A phenylalanine on a loop of the target, a CheY response regulator receiver domain from Rhodospirillum rubrum, lay ringed by side chains from both chains of an antibody Fv. All structures and effects described here were computed, and none was checked by experiment. Antibody residues are numbered sequentially along each chain.

Target: MFPSIPRPPSKPPAVLVVEDDPIIGLDLCETFTDLGYVSIHNATSASQALSILETQPIALAVLDYVLERGATSLPVADTLLVRSIPYLFITGVSDYDGFGKGIPFRHATAPRIEKPFVPTTLKATLLLLLRGRPHLLPAAGTTLE

Starting antibody: VH: EVQLVESGGGLIQPGGSLRLSCVVSGFTISGHFMSWIRQAPGKGLEWVSVISLNGNTYYADSVKGRFTISRDSSQNTLYLQMNSLRAEDTAVYYCARVDPPALAWGQGTLVTVSS VL: DIQMTQSPSPLSASVGDRVTITCQASQDILIFLNWYQQKPGKAPKLLIHDTSKLEAGVPSRFSGSGSGTDFTFTISSLQPEDIATYYCQQLYDPKATFGGGTKVEIK

The two are predicted to dock like this:
């Protein structure tokens, strides 16, 4: 008599956008809204992004690597990688050398879109990033298993 | 399928030179960090050299100045030019693609440096 | 370069024993540590990546834990087929440095 455990209702996936330029940040958030995401958190610093990661159930992230005053989103990218949260970069930095000032080698599997981004390119990149995780797409709805 | 096949090992006298080759398939060599790793008989694994996406090269101190890593993207092949060989360079040499989270390895080629 | 210090080496244990191998990094490498098994005459085989994530087909008696500079590899119940040398390896940077290895033998 033990019936199947009811599936919990799915939550809409929450998106973290790390971008300190308010115009680009707004453009990214609008692009995710147009794609159908309803829970979008914009952070303008690494410390704000880390605070959001500690308090919100972030399902995926989009990062600008270089932030103001020589800071980078590296601490955020490392946290996302450690937690297995899918992420991509939208950045002008293309060097994955690991020995220079660019994006470290351990992040080489994260997709990268060079700025300025095109919304259709972002959508295509998200589809590839999330291909094994359809419940993280906005049209996926409730995931059965 | 990812494959890495090393060749060019053999017996050489101290002071001699040898060039190892690693032909790869299932991926394009220029899109990845590529490495040589060696294992002396009865000893542990030792990183030897790596070439980055940008073509920058790095070497273990024990081989610096004597070994040169290079690649030929048109032949999808990684090379290790080994000069001024010493008895302590005797090892199985593995070619590796260095992709997070882990390495992809070849089967290795034996280099023996002996009088 | 990031140095990896592995202990014990060698290690003798009986079938059924819990085996523990430790690995210490010379700097914080977060969770970017792998464990390899090497049997005589064979290339190393990846068992665990990113500290604790088992590769497909790896028996559940193998596990890994740790972070930062201190990492542990465990075989919960040693089997005869587990006779091998085990290596830790950092992949925090592309100079994929290895520990010195732990040869596991049956008593």

That residue, Phe105, shared the site with the target's loop residues Asp97, Phe99 and Arg106 and its helical residues Asp78, Leu81 and Val82. The starting antibody was the first working design.

## Light-chain position 91

Light-chain Leu91, in CDR-L3, packed against the target's Phe105. With Leu91→Asn, predicted binding was essentially unchanged, and the mutant was set aside. Asparagine only grazed the ring, suggesting that the leucine's contact had contributed little.

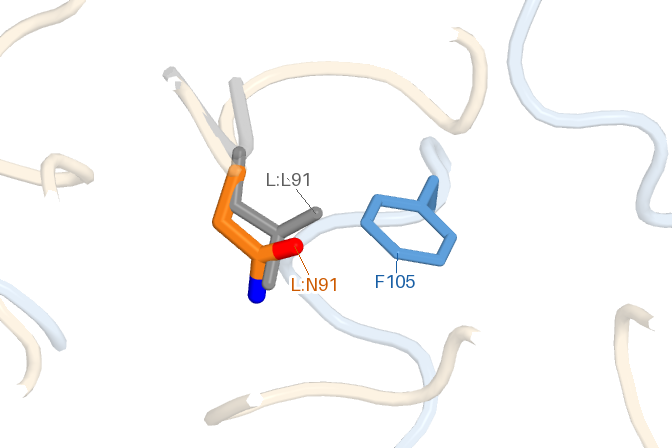
Light-chain Leu91→Asn beside Phe105, with the old side chain gray, the new one orange and target residues blue. Only one of the repeated predictions is pictured each time, with dashes for its possible hydrogen bonds; the description keeps to bonds found in a majority of the models.

## Light-chain position 32

The replacement Phe32→Val removed a CDR-L1 ring that lay against the target's Leu81 and Arg106. The result was a predicted gain, and this mutant became the working design. Valine hardly reached Leu81, but heavy-chain Pro100 now met the target's Thr109, and light-chain Leu30 its Val82. The smaller side chain may have let neighboring loops settle closer.

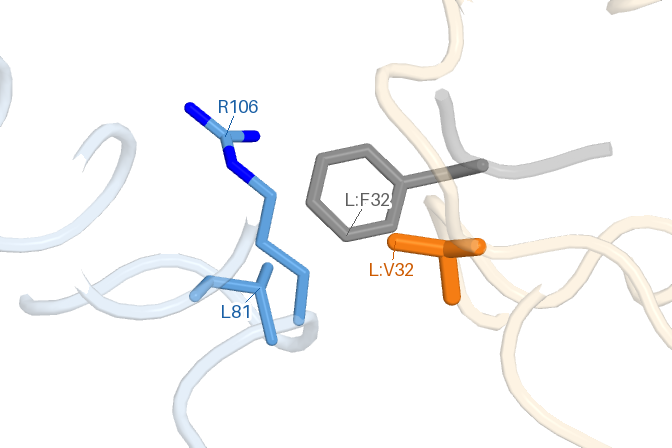
Light-chain Phe32→Val with the target's Leu81 and Arg106.

## Three loops together

Heavy-chain Asp99→Asn was combined with light-chain Ile29→Leu and Leu91→Gly. Of the old residues, only Leu91 had a steady contact, with the target's Phe105. Predicted binding stayed level, and the replacements were not kept. Asn99 and Gly91 just brushed Phe105 while Leu29 made no lasting contact, so the leucine at 91 again looked dispensable.

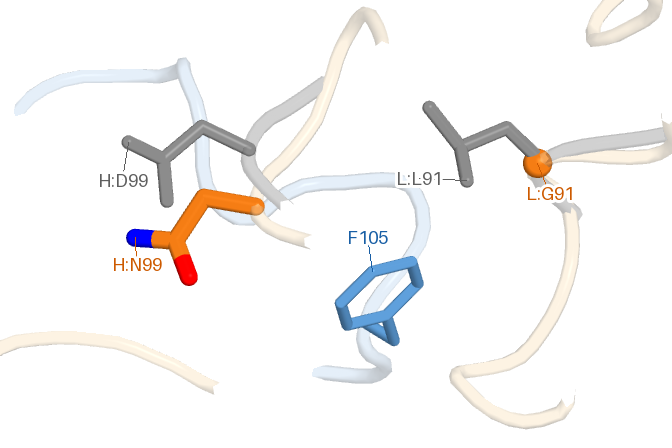
Light-chain Leu91→Gly and heavy-chain Asp99→Asn near the target's Phe105.

## Heavy-chain 33 with light-chain 53 and 92

Heavy-chain Phe33→Asn altered a CDR-H1 residue that rested on the target's Tyr96, Asp97, Phe99 and Phe105. With it came light-chain Lys53→Tyr and Tyr92→Phe, at residues hydrogen-bonded to the target's Ser84 and Arg106, respectively.

A large predicted loss ruled the mutant out. Asn33 scarcely touched Phe105 and Ala108, and Phe92 packed on Arg106 without a hydroxyl to bond with it. Tyr53 formed hydrogen bonds to Arg133 and the Ser84 backbone, which apparently could not offset those losses.

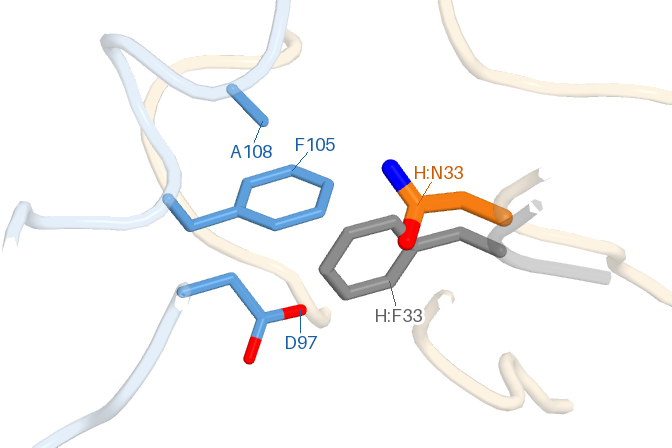
Heavy-chain Phe33→Asn with the target's Asp97, Phe105 and Ala108, the old binder laid onto the new pose.

## Heavy-chain 33 and 58 with light-chain 94

Heavy-chain Phe33→Lys and Tyr58→Phe were joined by light-chain Pro94→Ser. All the old residues touched the target's Phe99, and Phe33 and Pro94 also touched Phe105. This mutant was predicted to bind far more weakly and was dropped. Lys33 and Ser94 still met Phe105, but none of the new residues held Phe99. Uncovering that hydrophobic ring was a plausible cause.

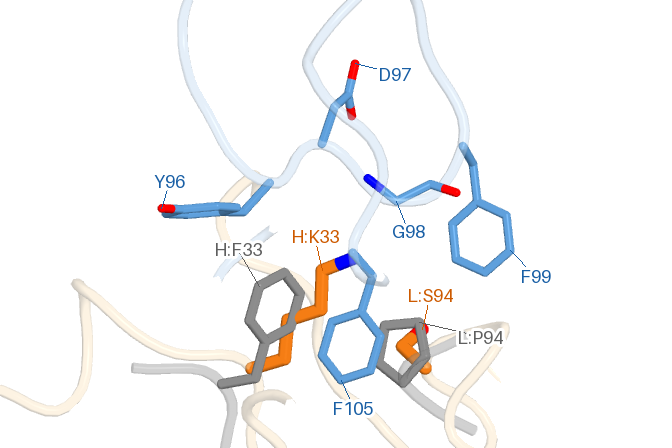
Heavy-chain Phe33→Lys and light-chain Pro94→Ser near the target's Asp97, Phe99 and Phe105.

## Light-chain position 95

Lys95→Arg kept the positive charge of a CDR-L3 residue lying against the target's Phe99. It made no appreciable difference to predicted binding, and lysine stayed. Arginine found no steady partner, so the original contact was probably marginal.

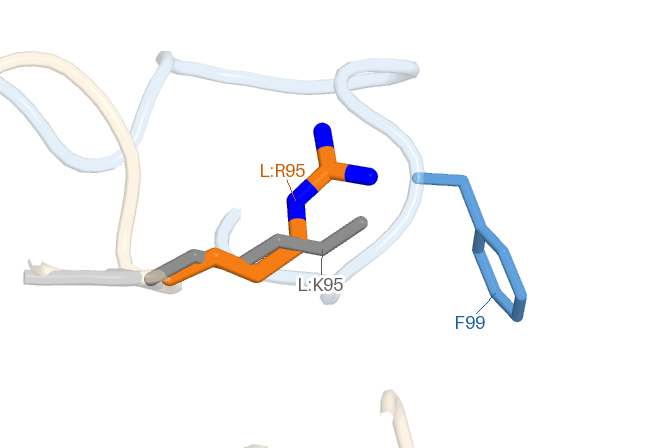
Light-chain Lys95→Arg beside the target's Phe99.

## Heavy-chain 33 and 98 with light-chain 92

Heavy-chain Phe33→Tyr added a hydroxyl to the ring spanning the target's Tyr96, Asp97, Phe99 and Phe105, and heavy-chain Val98→Phe enlarged a residue that grazed Phe105. Light-chain Tyr92→Asn shortened the partner of the target's Arg106.

The combination gave a predicted loss and was discarded. Tyr33 kept Phe99 and Phe105 and bonded to the Gly98 backbone, while Phe98 packed on Phe105. Asn92, however, barely reached Arg106, which may have outweighed the new contacts.

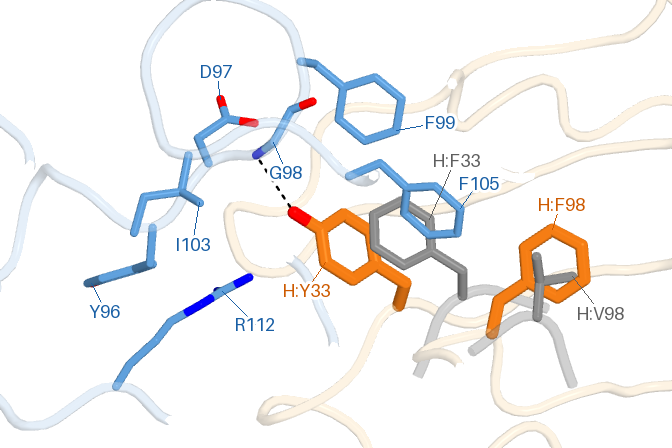
Heavy-chain Phe33→Tyr and Val98→Phe near the target's Gly98, Phe99 and Phe105.

## Heavy-chain 54, 58 and 101

In CDR-H2, Asn54→Ser and Tyr58→Ala trimmed residues packed against the target's Asp97 and Phe99, respectively. In CDR-H3, Pro101→Asp changed one that lightly touched Thr109. The mutant was predicted to bind more tightly and became the working design.

Ser54 skimmed Tyr96 and Asp97, and Asp101 remained at the margin. Ala58 still met Phe99, now joined by heavy-chain Asn56. Smaller side chains may have let CDR-H2 fit around that ring, although no single replacement could be credited.

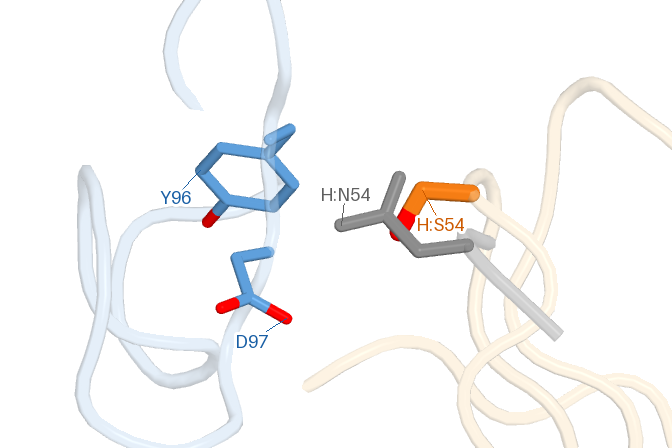
Heavy-chain Asn54→Ser with the target's Tyr96 and Asp97.

## Heavy-chain 98 and 99 with light-chain 91

Heavy-chain Val98→Leu and Asp99→Asn were made with light-chain Leu91→Gly. Val98 and Leu91 both packed on the target's Phe105, while Asp99 grazed Phe105 and Thr109. A predicted gain followed, and all three replacements were carried forward.

Leu98 lay against Phe105, Asn99 settled on Thr109, and Gly91 made only faint contacts. Asn99 and Gly91 had earlier appeared in a neutral mutant, so the longer leucine may have mattered, but the background had also changed.

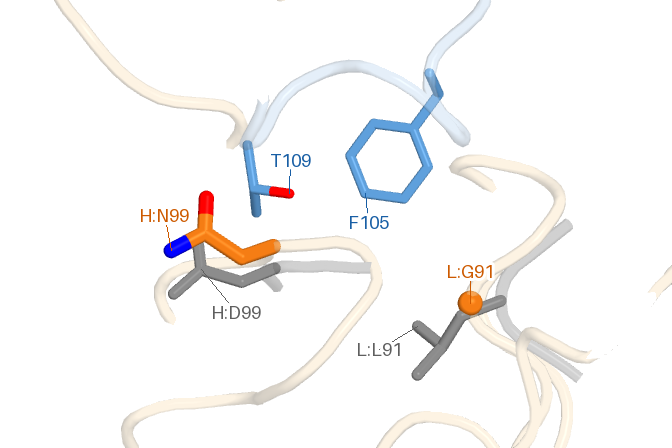
Heavy-chain Asp99→Asn and light-chain Leu91→Gly with the target's Phe105 and Thr109.

## Light-chain position 53

Lys53→Asn changed a CDR-L2 residue that hydrogen-bonded to the target's Ser84 but sat near the like charge of Arg133. Predicted binding held steady, and lysine was retained. Asparagine made no stable contact, so losing the bond and relieving the repulsion may have cancelled out.

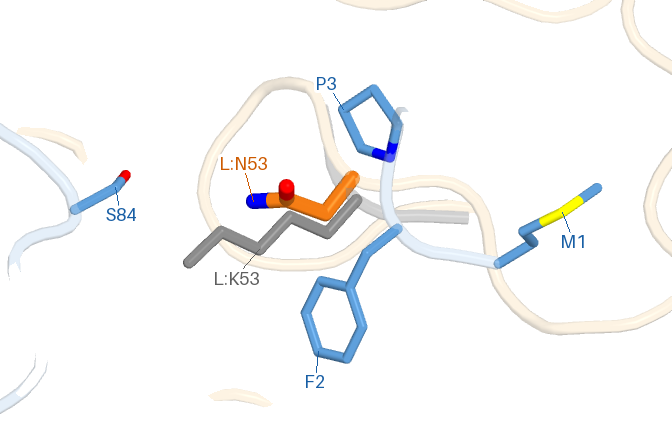
Light-chain Lys53→Asn near the target's Ser84 and N-terminal residues.

## Heavy-chain 54 with light-chain 91 and 92

Heavy-chain Ser54→His was combined with light-chain Gly91→Val and Tyr92→Glu. Ser54 had come to hydrogen-bond with the target's Asp97, Gly91 brushed Phe105 and Arg106, and Tyr92 both packed on and bonded to Arg106.

The predicted loss was large, and the working design stood. His54 moved onto Tyr96 without the Asp97 bond, Val91 added little, and heavy-chain Asn99 left Thr109. Glu92 formed a salt bridge with Arg106, but that did not rescue the mutant, perhaps because charged groups are costly to strip of water.

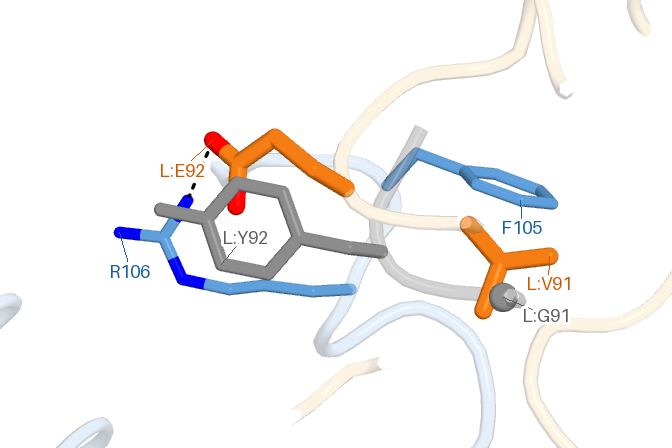
Light-chain Tyr92→Glu and Gly91→Val with the target's Phe105 and Arg106.

## Light-chain 30, 92 and 94

Leu30→Pro, Tyr92→Ser and Pro94→Asn were made together. Leu30 had rested on the target's Asp78 and Val82, Tyr92 on Arg106, and Pro94 on Phe99 and Phe105. Predicted binding was much weaker, and the mutant was rejected. It could not be placed reliably on the target, so its contacts were unknown. Disturbing several anchors while moving a proline between loops may have been too much.

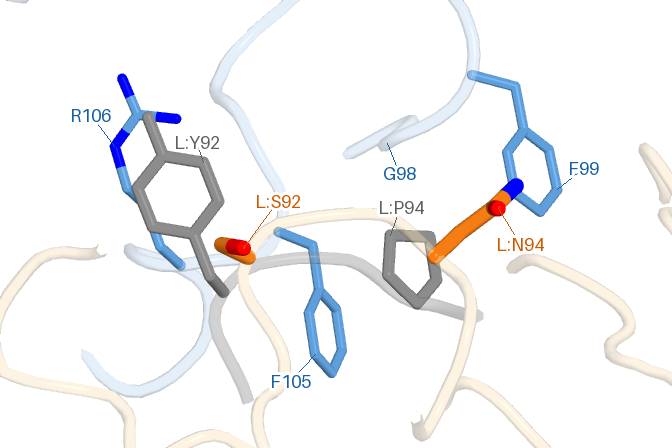
Light-chain Pro94→Asn and Tyr92→Ser near the target's Phe99, Phe105 and Arg106, the mutant laid onto the earlier design's pose.

## Heavy-chain 57 and 101 with light-chain 32

Heavy-chain Thr57→Phe and Asp101→Ser accompanied light-chain Val32→Phe. The old residues touched the target only lightly: Thr57 at Phe99, Asp101 at Thr109, and Val32 at Leu81 and Arg106. Together the replacements brought a large predicted loss and were abandoned.

Phe57 and Ser101 stayed peripheral. Phe32 again packed on Leu81 and Arg106, and some contacts appeared at Asp97, but CDR-H3 lost contacts with Ala108 and Thr109, and light-chain Ile31 left Leu81. This fitted the earlier inference that a ring at 32 holds its neighbors away.

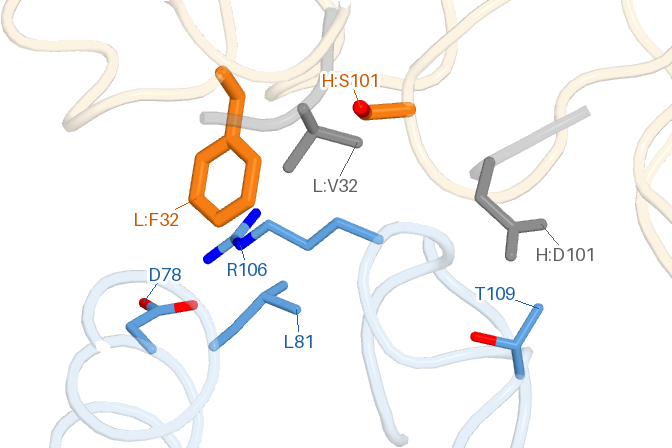
Light-chain Val32→Phe and heavy-chain Asp101→Ser near the target's Leu81, Arg106 and Thr109.

## Heavy-chain position 56

Asn56→Gln lengthened a CDR-H2 amide that bonded to the target's Asp97 and packed on Phe99. The prediction showed neither gain nor loss, so asparagine remained. Glutamine preserved both interactions, suggesting that either length would serve.

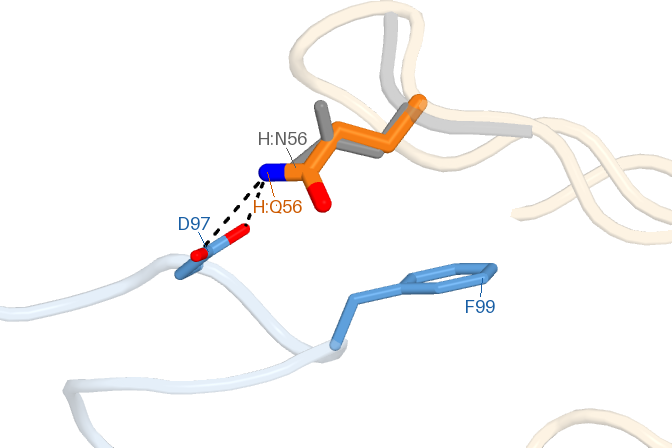
Heavy-chain Asn56→Gln with the target's Asp97 and Phe99.

## Heavy-chain position 52

Ser52→Asp placed a charge on a CDR-H2 residue lying against the target's Phe99. Predicted binding was about the same, and the replacement was not adopted. Aspartate kept that contact, with no evident penalty from the nearby Asp97.

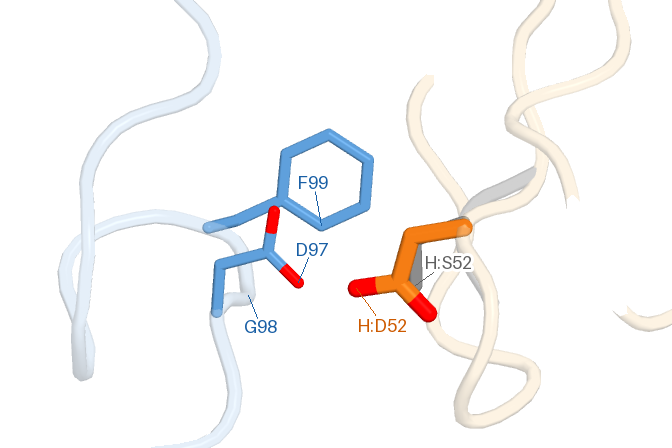
Heavy-chain Ser52→Asp with the target's Asp97, Gly98 and Phe99.

## A ring at light-chain 91

Gly91→Phe added bulk where glycine had only skimmed the target's Phe105 and Arg106. The mutant was predicted to bind more weakly, and glycine stayed. The new ring packed on Phe105, but heavy-chain Asn99 lost Thr109, as in the mutant carrying Val91. Bulk here probably displaced the remodelled CDR-H3.

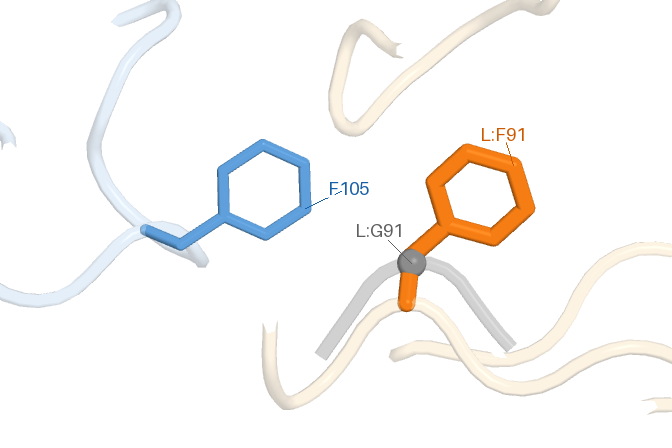
Light-chain Gly91→Phe beside the target's Phe105.

## What the predictions favor

The best design carried heavy-chain Asn54→Ser, Tyr58→Ala, Val98→Leu, Asp99→Asn and Pro101→Asp, with light-chain Phe32→Val and Leu91→Gly. Its interface was modelled with confidence, and it was predicted to bind far more tightly than the starting antibody.

Final antibody: VH: EVQLVESGGGLIQPGGSLRLSCVVSGFTISGHFMSWIRQAPGKGLEWVSVISLSGNTAYADSVKGRFTISRDSSQNTLYLQMNSLRAEDTAVYYCARLNPDALAWGQGTLVTVSS VL: DIQMTQSPSPLSASVGDRVTITCQASQDILIVLNWYQQKPGKAPKLLIHDTSKLEAGVPSRFSGSGSGTDFTFTISSLQPEDIATYYCQQGYDPKATFGGGTKVEIK

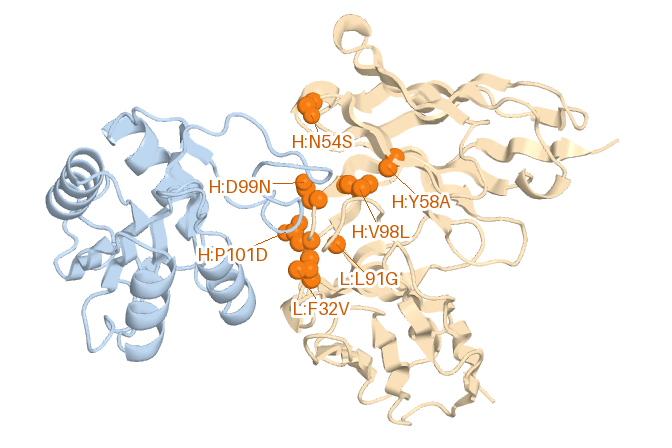
The final complex, with the target pale blue, the binder pale orange and side chains that differ from the start as orange spheres.

The predictions favored nonpolar cover for the target's Phe105, supplied by heavy-chain Phe33, Leu98 and Pro100 and light-chain Pro94. Around Phe99 and Asp97, they favored compact CDR-H2 side chains, with hydrogen-bond donors at heavy-chain 54 and 56. Light-chain Tyr92 offered Arg106 both a ring and a hydroxyl, aliphatic light-chain Leu30 and Ile31 covered the helix, and heavy-chain Asn99 and Pro100 reached Thr109.

Every mutant that replaced heavy-chain Phe33 or light-chain Tyr92 or Pro94 showed a predicted loss, although none tested those positions alone. Light-chain 53 and 95 tolerated single replacements. The clearest things to avoid were aromatic rings at light-chain 32 and 91, where added local packing came at the apparent expense of neighboring contacts.